Interviewer: The starting design is a 63-residue minibinder against an (S)-ureidoglycine aminohydrolase cupin domain-containing protein from the fern family Pteridaceae, possibly just one domain of it.

The target sequence is MSVSSVQHLSGAPLKLGAPSCTARTSKVRRNCGSVVYARERPSVEKLYRIFVEKNITQERANELGVQRWHRWESGKSCHDFKWEVDEQVYITKGRIEVKPLDCPYSTYFYAGDLVRFPKWLVATLTIEKDYEHRYRFLAYGEGEE

The binder starts as SEERREIARLLNALFAKEPAEQGKVSLEEYIARKSFFVEVLDYVRENPSAFEAVKRALERAIQ

In silico complex, binder last:
């Protein structure tokens, strides 16, 4: 039935034969040995392997040394970005909307969030107003052990 | 590998030390830094004997 719909979760729609991230309420727990899901649709983060730690503590930020990372600021903007390398981002001001290629939904990250974007992700980034984050590139992308 | 991690560390340190004019990095510079990071790591992977020379060059640039 929808086993192939799992392929849909890899970030590309199945040749449009089936509804994509259709919200079928999870009917799972009490049915037939069912699958236990928090919801019937995985988050954009889970589908695209974006790792987020929301609103991290100062201790965590200090351990990472985020104050020594690169700094970037932007006002209102909308642009496409392709990660040819893993990148870790700590947002210090504002909000960024991230909409992966071929995904009908966006996700949002806010000041205080620590986010890791994986190599090969392609997404549209939308910023409504004053935005700032710290960032660094990571050496362990796919294809390198 | 330890060598890749060391080069990555030095590249990130270099970028953090030399912000663009006025302390801001344009989107073009951001993309250029990403590309340069990848190019240097690929170069060292393809030319392992260059590791020490690249490391020393980055260390000098960070000074």
């Amino acid at each position: 039935m929808s086993v192939s719909s799992v392929q849909h979760l890899s970030g590309a729609p199945l040749k449009l034969g089936a509804p994509s991230c259709t919200a079928r309420t999870s009917k799972v727990r009490r049915n037939c040995g069912s699958v236990v899901y928090a919801r019937e649709r995985p988050s954009v983060e889970k589908l695209y392997r974006i790792f987020v730690e929301k609103n991290i503590t100062q201790e965590r930020a200090n351990e990472l040394g985020v104050q020594r990372w690169h700094r970037w600021e932007s006002g209102k903007s909308c642009h496409d970005f392709k990660w040819e390398v893993d990148e870790q981002v700590y947002i210090t001001k504002g909000r960024i909307e991230v909409k992966p290629l071929d995904c009908p939904y966006s996700t949002y990250f806010y000041a205080g969030d620590l986010v890791r974007f994986p190599k090969w992700l392609v997404a549209t980034l939308t910023i409504e107003k004053d935005y700032e984050h710290r960032y660094r590139f990571l050496a362990y992308g796919e294809g390198e052990e | 590998s330890e060598e890749r991690r060391e080069i990555a560390r030095l590249l990130n340190a270099l970028f953090a030390k030399e912000p663009a004019e006025q302390g801001k990095v344009s989107l073009e510079e951001y993309i250029a830094r990403k590309s340069f990071f990848v190019e240097v790591l690929d170069y060292v992977r393809e030319n392992p004997s260059a590791f020490e020379a690249v490391k020393r060059a980055l260390e000098r640039a960070i000074q």

How does it sit?

Designer: Its first two helices and the loop between them lie against the target's strands and neighbouring loops. In helix 1, N12 and F15 meet target H70 and F137. In helix 2, Y30 nestles among several aromatic target residues, while K34, F37 and V38 gather around target V85. All structures and outcomes here come from computation, with no affinity measured.

Interviewer: Each round alters the parent sequence, the best binder so far. First comes N12M+F15L. N12 hydrogen-bonds to target H70 and the F137 backbone and leans on R136, while F15 rests against H70 and F137. Favourable or unfavourable?

Designer: Strongly unfavourable, by prediction. The variant has no reliable placement on the target. Methionine cannot reproduce the amide's hydrogen bonds and leucine lacks the flat ring, so either loss could be responsible.

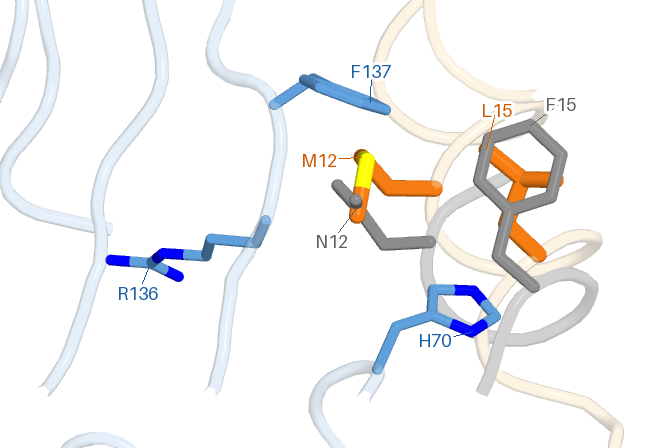
N12M+F15L beside target H70, R136 and F137, with old side chains gray, new ones orange and target residues blue. The close-ups each come from a single predicted structure, whose polar contacts are dashed; the text follows the consensus of the predictions, so the two can differ.

Interviewer: Next is P19Q+E52L, in helices 1 and 3. Neither old residue keeps a regular contact with the target. Is it an upgrade?

Designer: Yes, a predicted upgrade, and it becomes the parent sequence. Q19 lies against target R71 and hydrogen-bonds to its backbone, while L52 stays off the interface. Binder R4 and A8 lose contacts with target A139. The new bond may help, as may removing a proline from a helix, but neither change is tested alone.

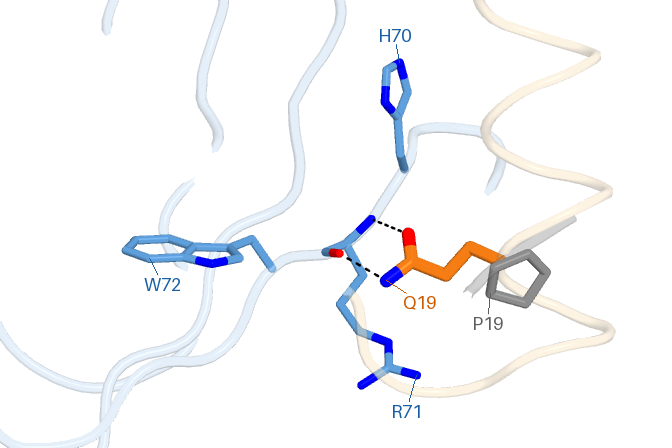
P19Q near target H70, R71 and W72.

Interviewer: N12E+Y30L alters N12 again, with its bonds to target H70 and F137. Y30 touches target W72, F81, Y135 and F137 and hydrogen-bonds to E87 and H133. Better or worse than the parent sequence?

Designer: Far worse in the prediction, with no trustworthy bound arrangement. Glutamate has no side-chain hydrogen to donate, and leucine offers neither tyrosine's ring nor its hydroxyl. Both are plausible causes.

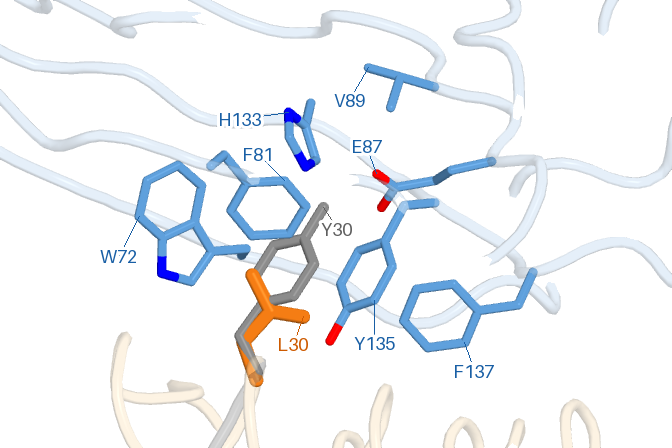
Y30L, laid onto the parent's pose, among target W72, F81, E87, H133, Y135 and F137.

Interviewer: R5F+Y30L pairs the same replacement in that aromatic pocket with a change at R5, which only grazes target A139, G141 and E142. Upgrade or downgrade?

Designer: A large predicted downgrade, again without a dependable docking. Y30L is common to this variant and the previous one, so I suspect leucine underfills the pocket, though R5F is not cleared by this result.

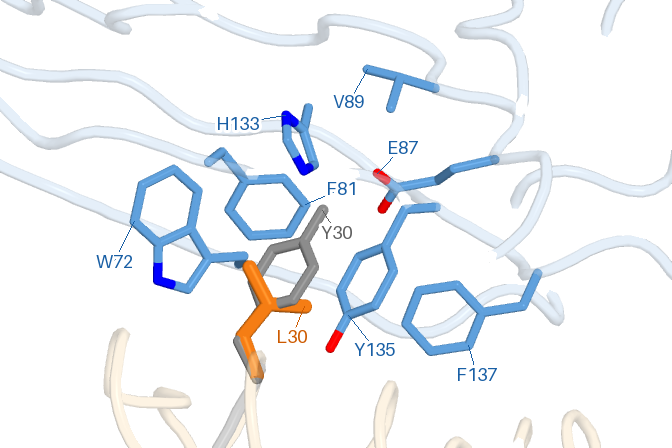
Y30L, overlaid on the parent's pose, with target W72, F81, E87, H133, Y135 and F137.

Interviewer: What about N12H+F37V? N12 has its bonds to target H70 and F137, and F37, in helix 2, covers target V85, F137 and L138. Is that favourable?

Designer: It is predicted to be very unfavourable, and the model cannot place it convincingly. Histidine can hydrogen-bond, but with a different shape, and valine probably leaves a hydrophobic gap. Methionine, glutamate and histidine at position 12 all accompany large losses, although each comes with another change.

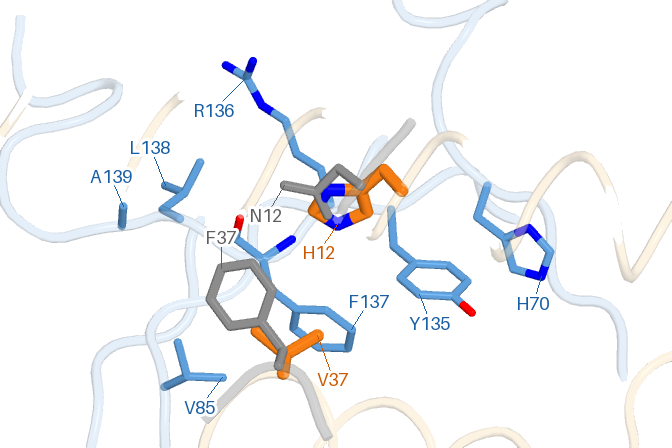
N12H+F37V near target H70, V85, R136, F137 and L138.

Interviewer: K34M comes alone. The lysine lies along target F81, V85 and F137, hydrogen-bonds to the K82 backbone and forms a salt bridge with E84. An upgrade?

Designer: Yes, a computed upgrade, and it is carried forward. M34 gives up both polar links and fits against target F81, W83, E84, V85 and F137. Binder A8 regains target A139, and L27 picks up F81. This largely hydrophobic spot probably suits an uncharged chain, which avoids the cost of partly burying a charge.

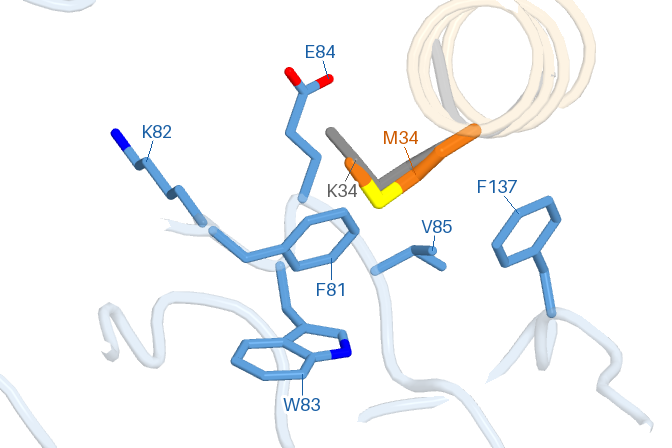
K34M beside target F81, K82, W83, E84, V85 and F137, with the old binder laid onto the new pose.

Interviewer: Then R4L+E39A. R4's hydrogen bond to the target A139 backbone comes and goes between predictions, and E39, in helix 2, has no lasting contact. Would this bind better or worse?

Designer: Better, the prediction says, so both changes enter the parent sequence. L4 just brushes target A139 and Y140, and A39 stays clear. The contacts don't explain the gain, and I can't assign it to either change.

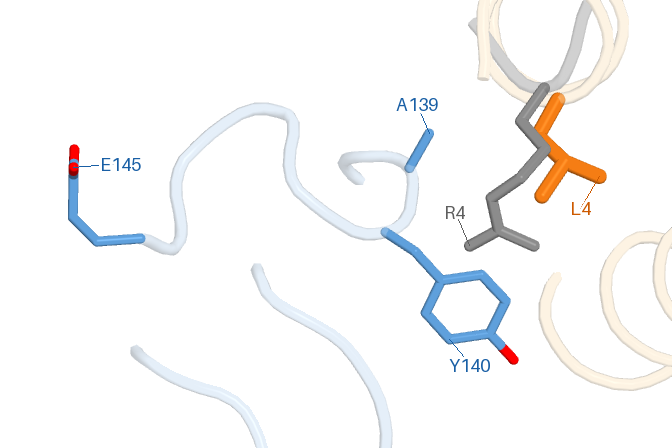
R4L near target A139, Y140 and E145.

Interviewer: In L27E+F37L, the old L27 rests on target H79 and F81, and F37 on V85, F137 and L138. Upgrade or downgrade?

Designer: A predicted downgrade. E27 keeps target H79 but loses F81, and L37 keeps V85 and F137 but loses L138. Thinner hydrophobic coverage is the likely cost, at either position or both.

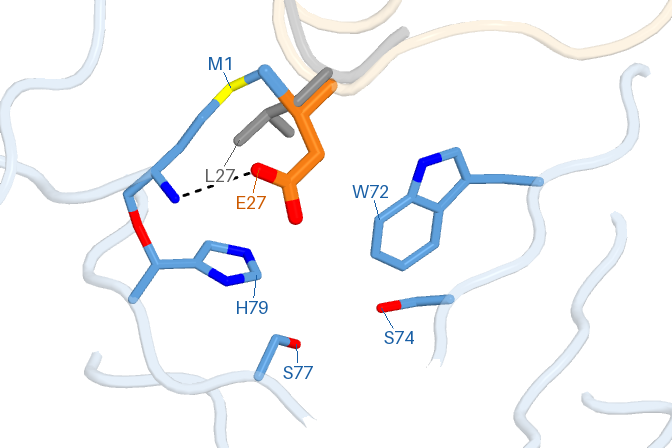
L27E near target W72, S74, S77 and H79, with the old binder superposed on the new pose.

Interviewer: Now A8L+V25I. A8 sits against target A139, and V25, in the binder's loop, makes a backbone hydrogen bond to target W72. How does that affect binding?

Designer: Very unfavourably, as modelled. L8 reaches target L138 as well as A139, but I25 loses the backbone bond and only skims R71, W72 and Y135. Extra bulk at either site may shift the binder out of register, despite the added contact.

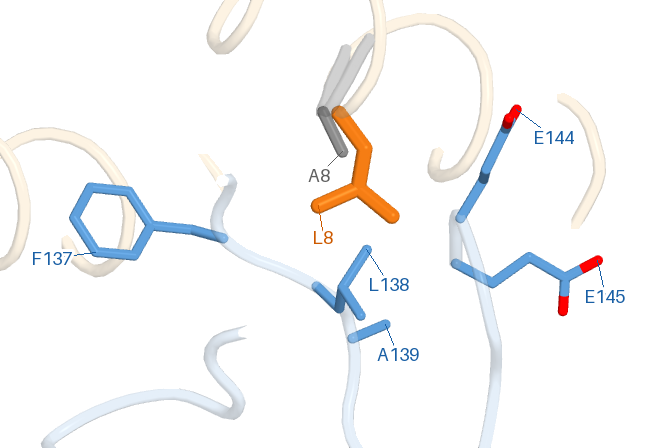
A8L beside target F137, L138 and A139, with the old binder laid onto the new pose.

Interviewer: L4I replaces a leucine that lightly touches target A139 and Y140. Is it an upgrade?

Designer: No, more of a sidegrade in the prediction, so L4 stays. I4 just grazes target A139. With so little contact, side-chain branching probably matters little here.

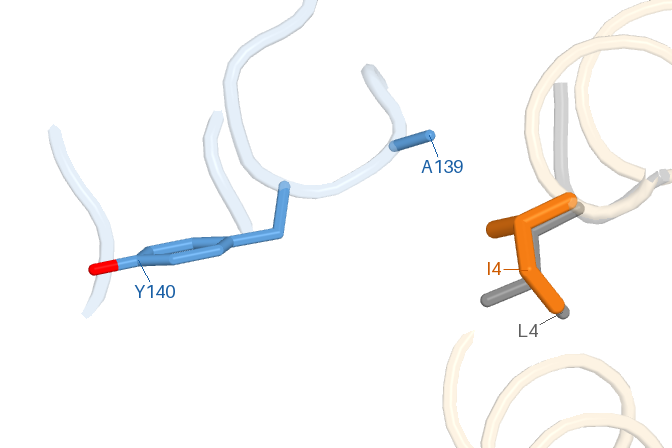
L4I next to target A139 and Y140.

Interviewer: L27I makes the same swap where leucine lies against target H79 and F81. Better or worse?

Designer: Neither; predicted binding is about the same, and L27 remains. I27 holds both contacts and adds target W72. Either hydrophobic shape seems to serve these rings adequately.

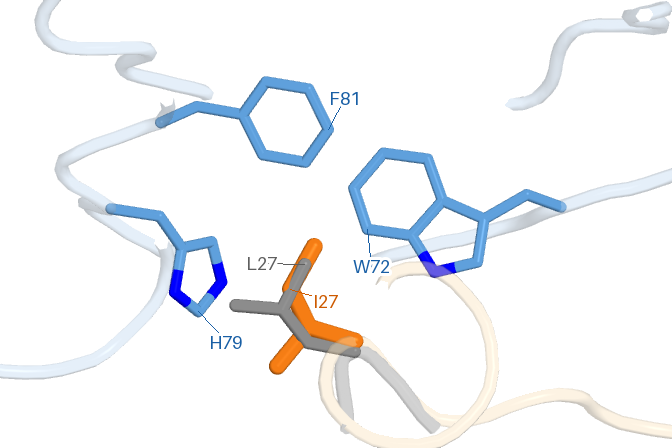
L27I with target W72, H79 and F81, the old binder overlaid on the new pose.

Interviewer: Q19E puts a negative charge where glutamine leans on target R71. Upgrade or downgrade?

Designer: A sideways move, by prediction, and Q19 stays. E19 keeps the contact and adds a salt bridge with target R71. The attraction may only repay the cost of drawing the charges away from water.

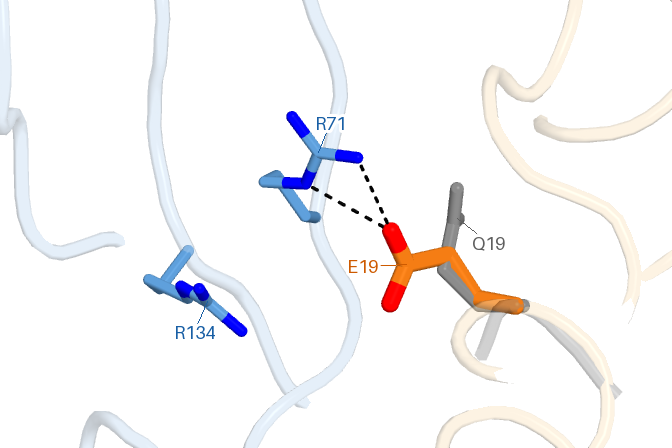
Q19E near target R71 and R134.

Interviewer: Take R5F+F15Y. R5 skims target A139, G141 and E142, and F15 lies against H70 and F137. Favourable or unfavourable?

Designer: It looks neutral in the prediction and is not adopted. F5 settles onto those loop residues, Y15 keeps the same partners, and binder A8 loses target A139. Since R5F is tolerated here, Y30L becomes the likelier cause of the R5F+Y30L loss.

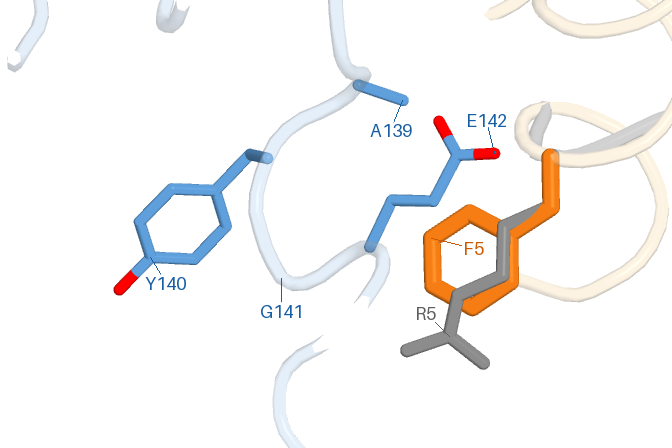
R5F beside target A139, Y140, G141 and E142, with the old binder laid onto the new pose.

Interviewer: M34Q alters the methionine that touches target F81, W83, E84, V85 and F137. An upgrade?

Designer: No, a predicted sidegrade, so M34 remains. Q34 keeps those neighbours and hydrogen-bonds to the target backbone at K82 and E84. Binder R33 gains target F137, while S35 loses its bond to E84. Both methionine and glutamine fit, suggesting that a long, uncharged chain matters more than greasiness itself.

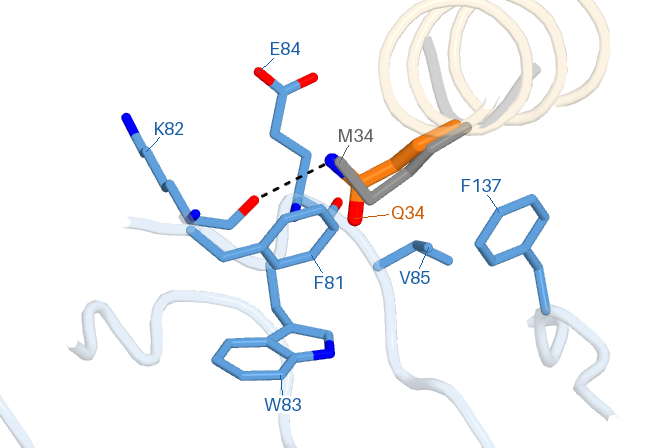
M34Q among target F81, K82, W83, E84, V85 and F137.

Interviewer: V38F enlarges a helix 2 residue that meets target E84 and V85. Does it bind better or worse?

Designer: About the same, as computed, and V38 is kept. F38 retains target V85 and trades E84 for K119. Binder I31 gains target G11, but V25 loses its backbone bond to W72. The gains and losses may cancel.

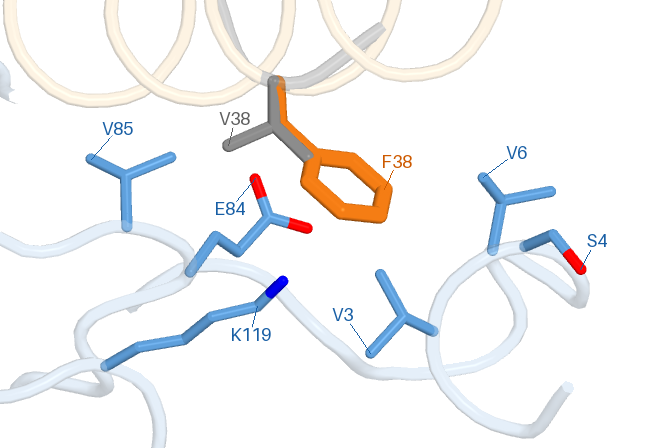
V38F near target E84, V85 and K119, with the old binder superposed on the new pose.

Interviewer: R33L+R45E removes two arginines from helix 2. R33 brushes target Y135 and F137, and R45 rests on Y140. Upgrade or downgrade?

Designer: Neither; the prediction is level, and the parent sequence stands. L33 is just as peripheral, E45 lets go of target Y140, and binder Q19 picks up H70. Neither arginine appears essential.

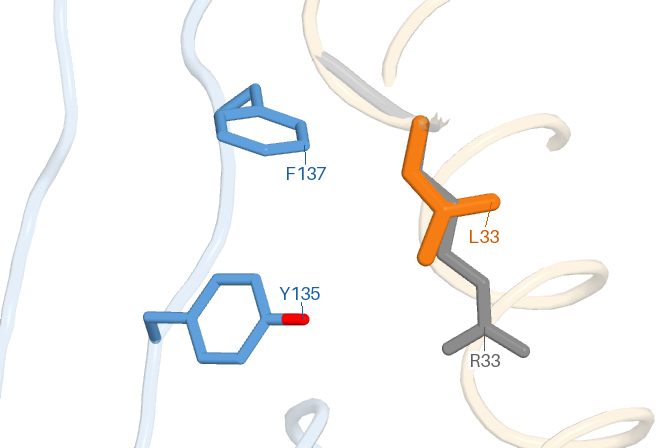
R33L beside target Y135 and F137, with the old binder laid onto the new pose.

Interviewer: F15Y+Y30F adds a hydroxyl to the ring against target H70 and F137, and removes the one bonded to target E87 and H133. Is that favourable?

Designer: It is strongly unfavourable in the prediction. Y15 keeps its contacts. F30 still meets target F81, E87, Y135 and F137, but loses both hydrogen bonds and its contact with W72 and H133. Binder S35 also loses its bond to target E84. F15Y is tolerated alongside R5F, so the missing Y30 hydroxyl is the probable cause.

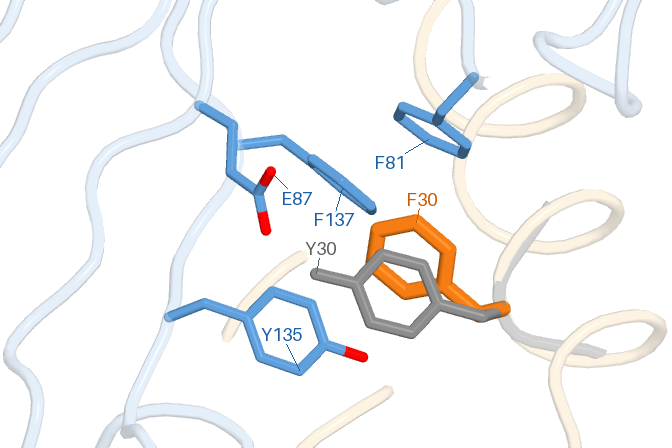
Y30F with target F81, E87, Y135 and F137, the old binder overlaid on the new pose.

Interviewer: And F15Y+R45L, where the old residues touch target H70 and F137, and Y140, respectively? Is it an upgrade?

Designer: No, another predicted sidegrade, and it is not kept. Y15 holds the same contacts, while L45 only grazes target Y140. This supports the inference that position 15 accepts a hydroxyl and position 30 depends on one.

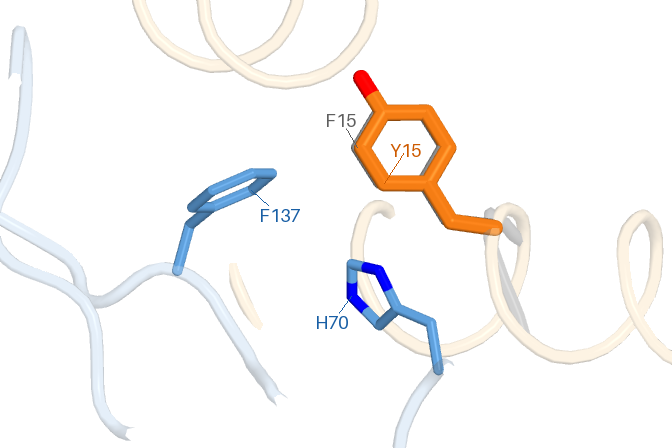
F15Y beside target H70 and F137, with the old binder laid onto the new pose.

Interviewer: Which design comes out best overall?

Designer: The one carrying R4L+P19Q+K34M+E39A+E52L. It is predicted to bind far better than the start, with a confidently modelled interface.

Its sequence is SEELREIARLLNALFAKEQAEQGKVSLEEYIARMSFFVAVLDYVRENPSAFLAVKRALERAIQ

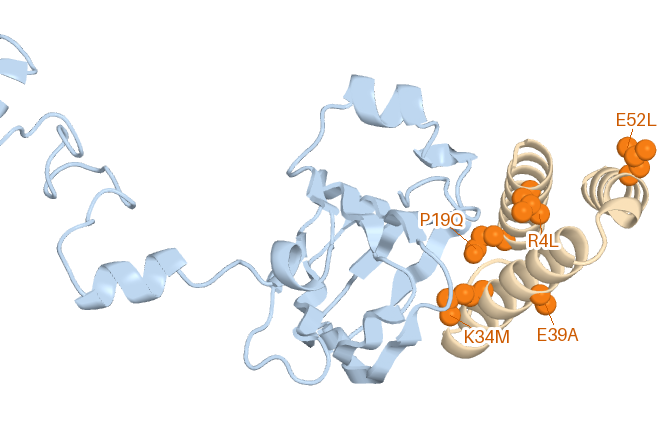
The whole final complex, target pale blue and binder pale orange, with side chains that differ from the start as orange spheres.

Interviewer: So what does this target want from a binder?

Designer: The predictions favour tyrosine at binder position 30, its ring among the target's aromatics and its hydroxyl bonded to E87 and H133. They favour keeping N12 against target H70 and the F137 backbone, phenylalanine or tyrosine at 15, and phenylalanine at 37 over target V85, F137 and L138. Those readings rest on paired changes.

Single changes support a long, uncharged methionine or glutamine at 34, leucine or isoleucine at 27, and glutamine or glutamate at 19, facing target R71. Binder positions 4, 5, 33, 38 and 45 look more forgiving.

The predictions argue against losing the Y30 hydroxyl, replacing N12 or returning to lysine at 34. They also discourage enlarging A8 and V25 together, or shrinking F37 while charging position 27. An extra contact or salt bridge does not by itself improve predicted binding.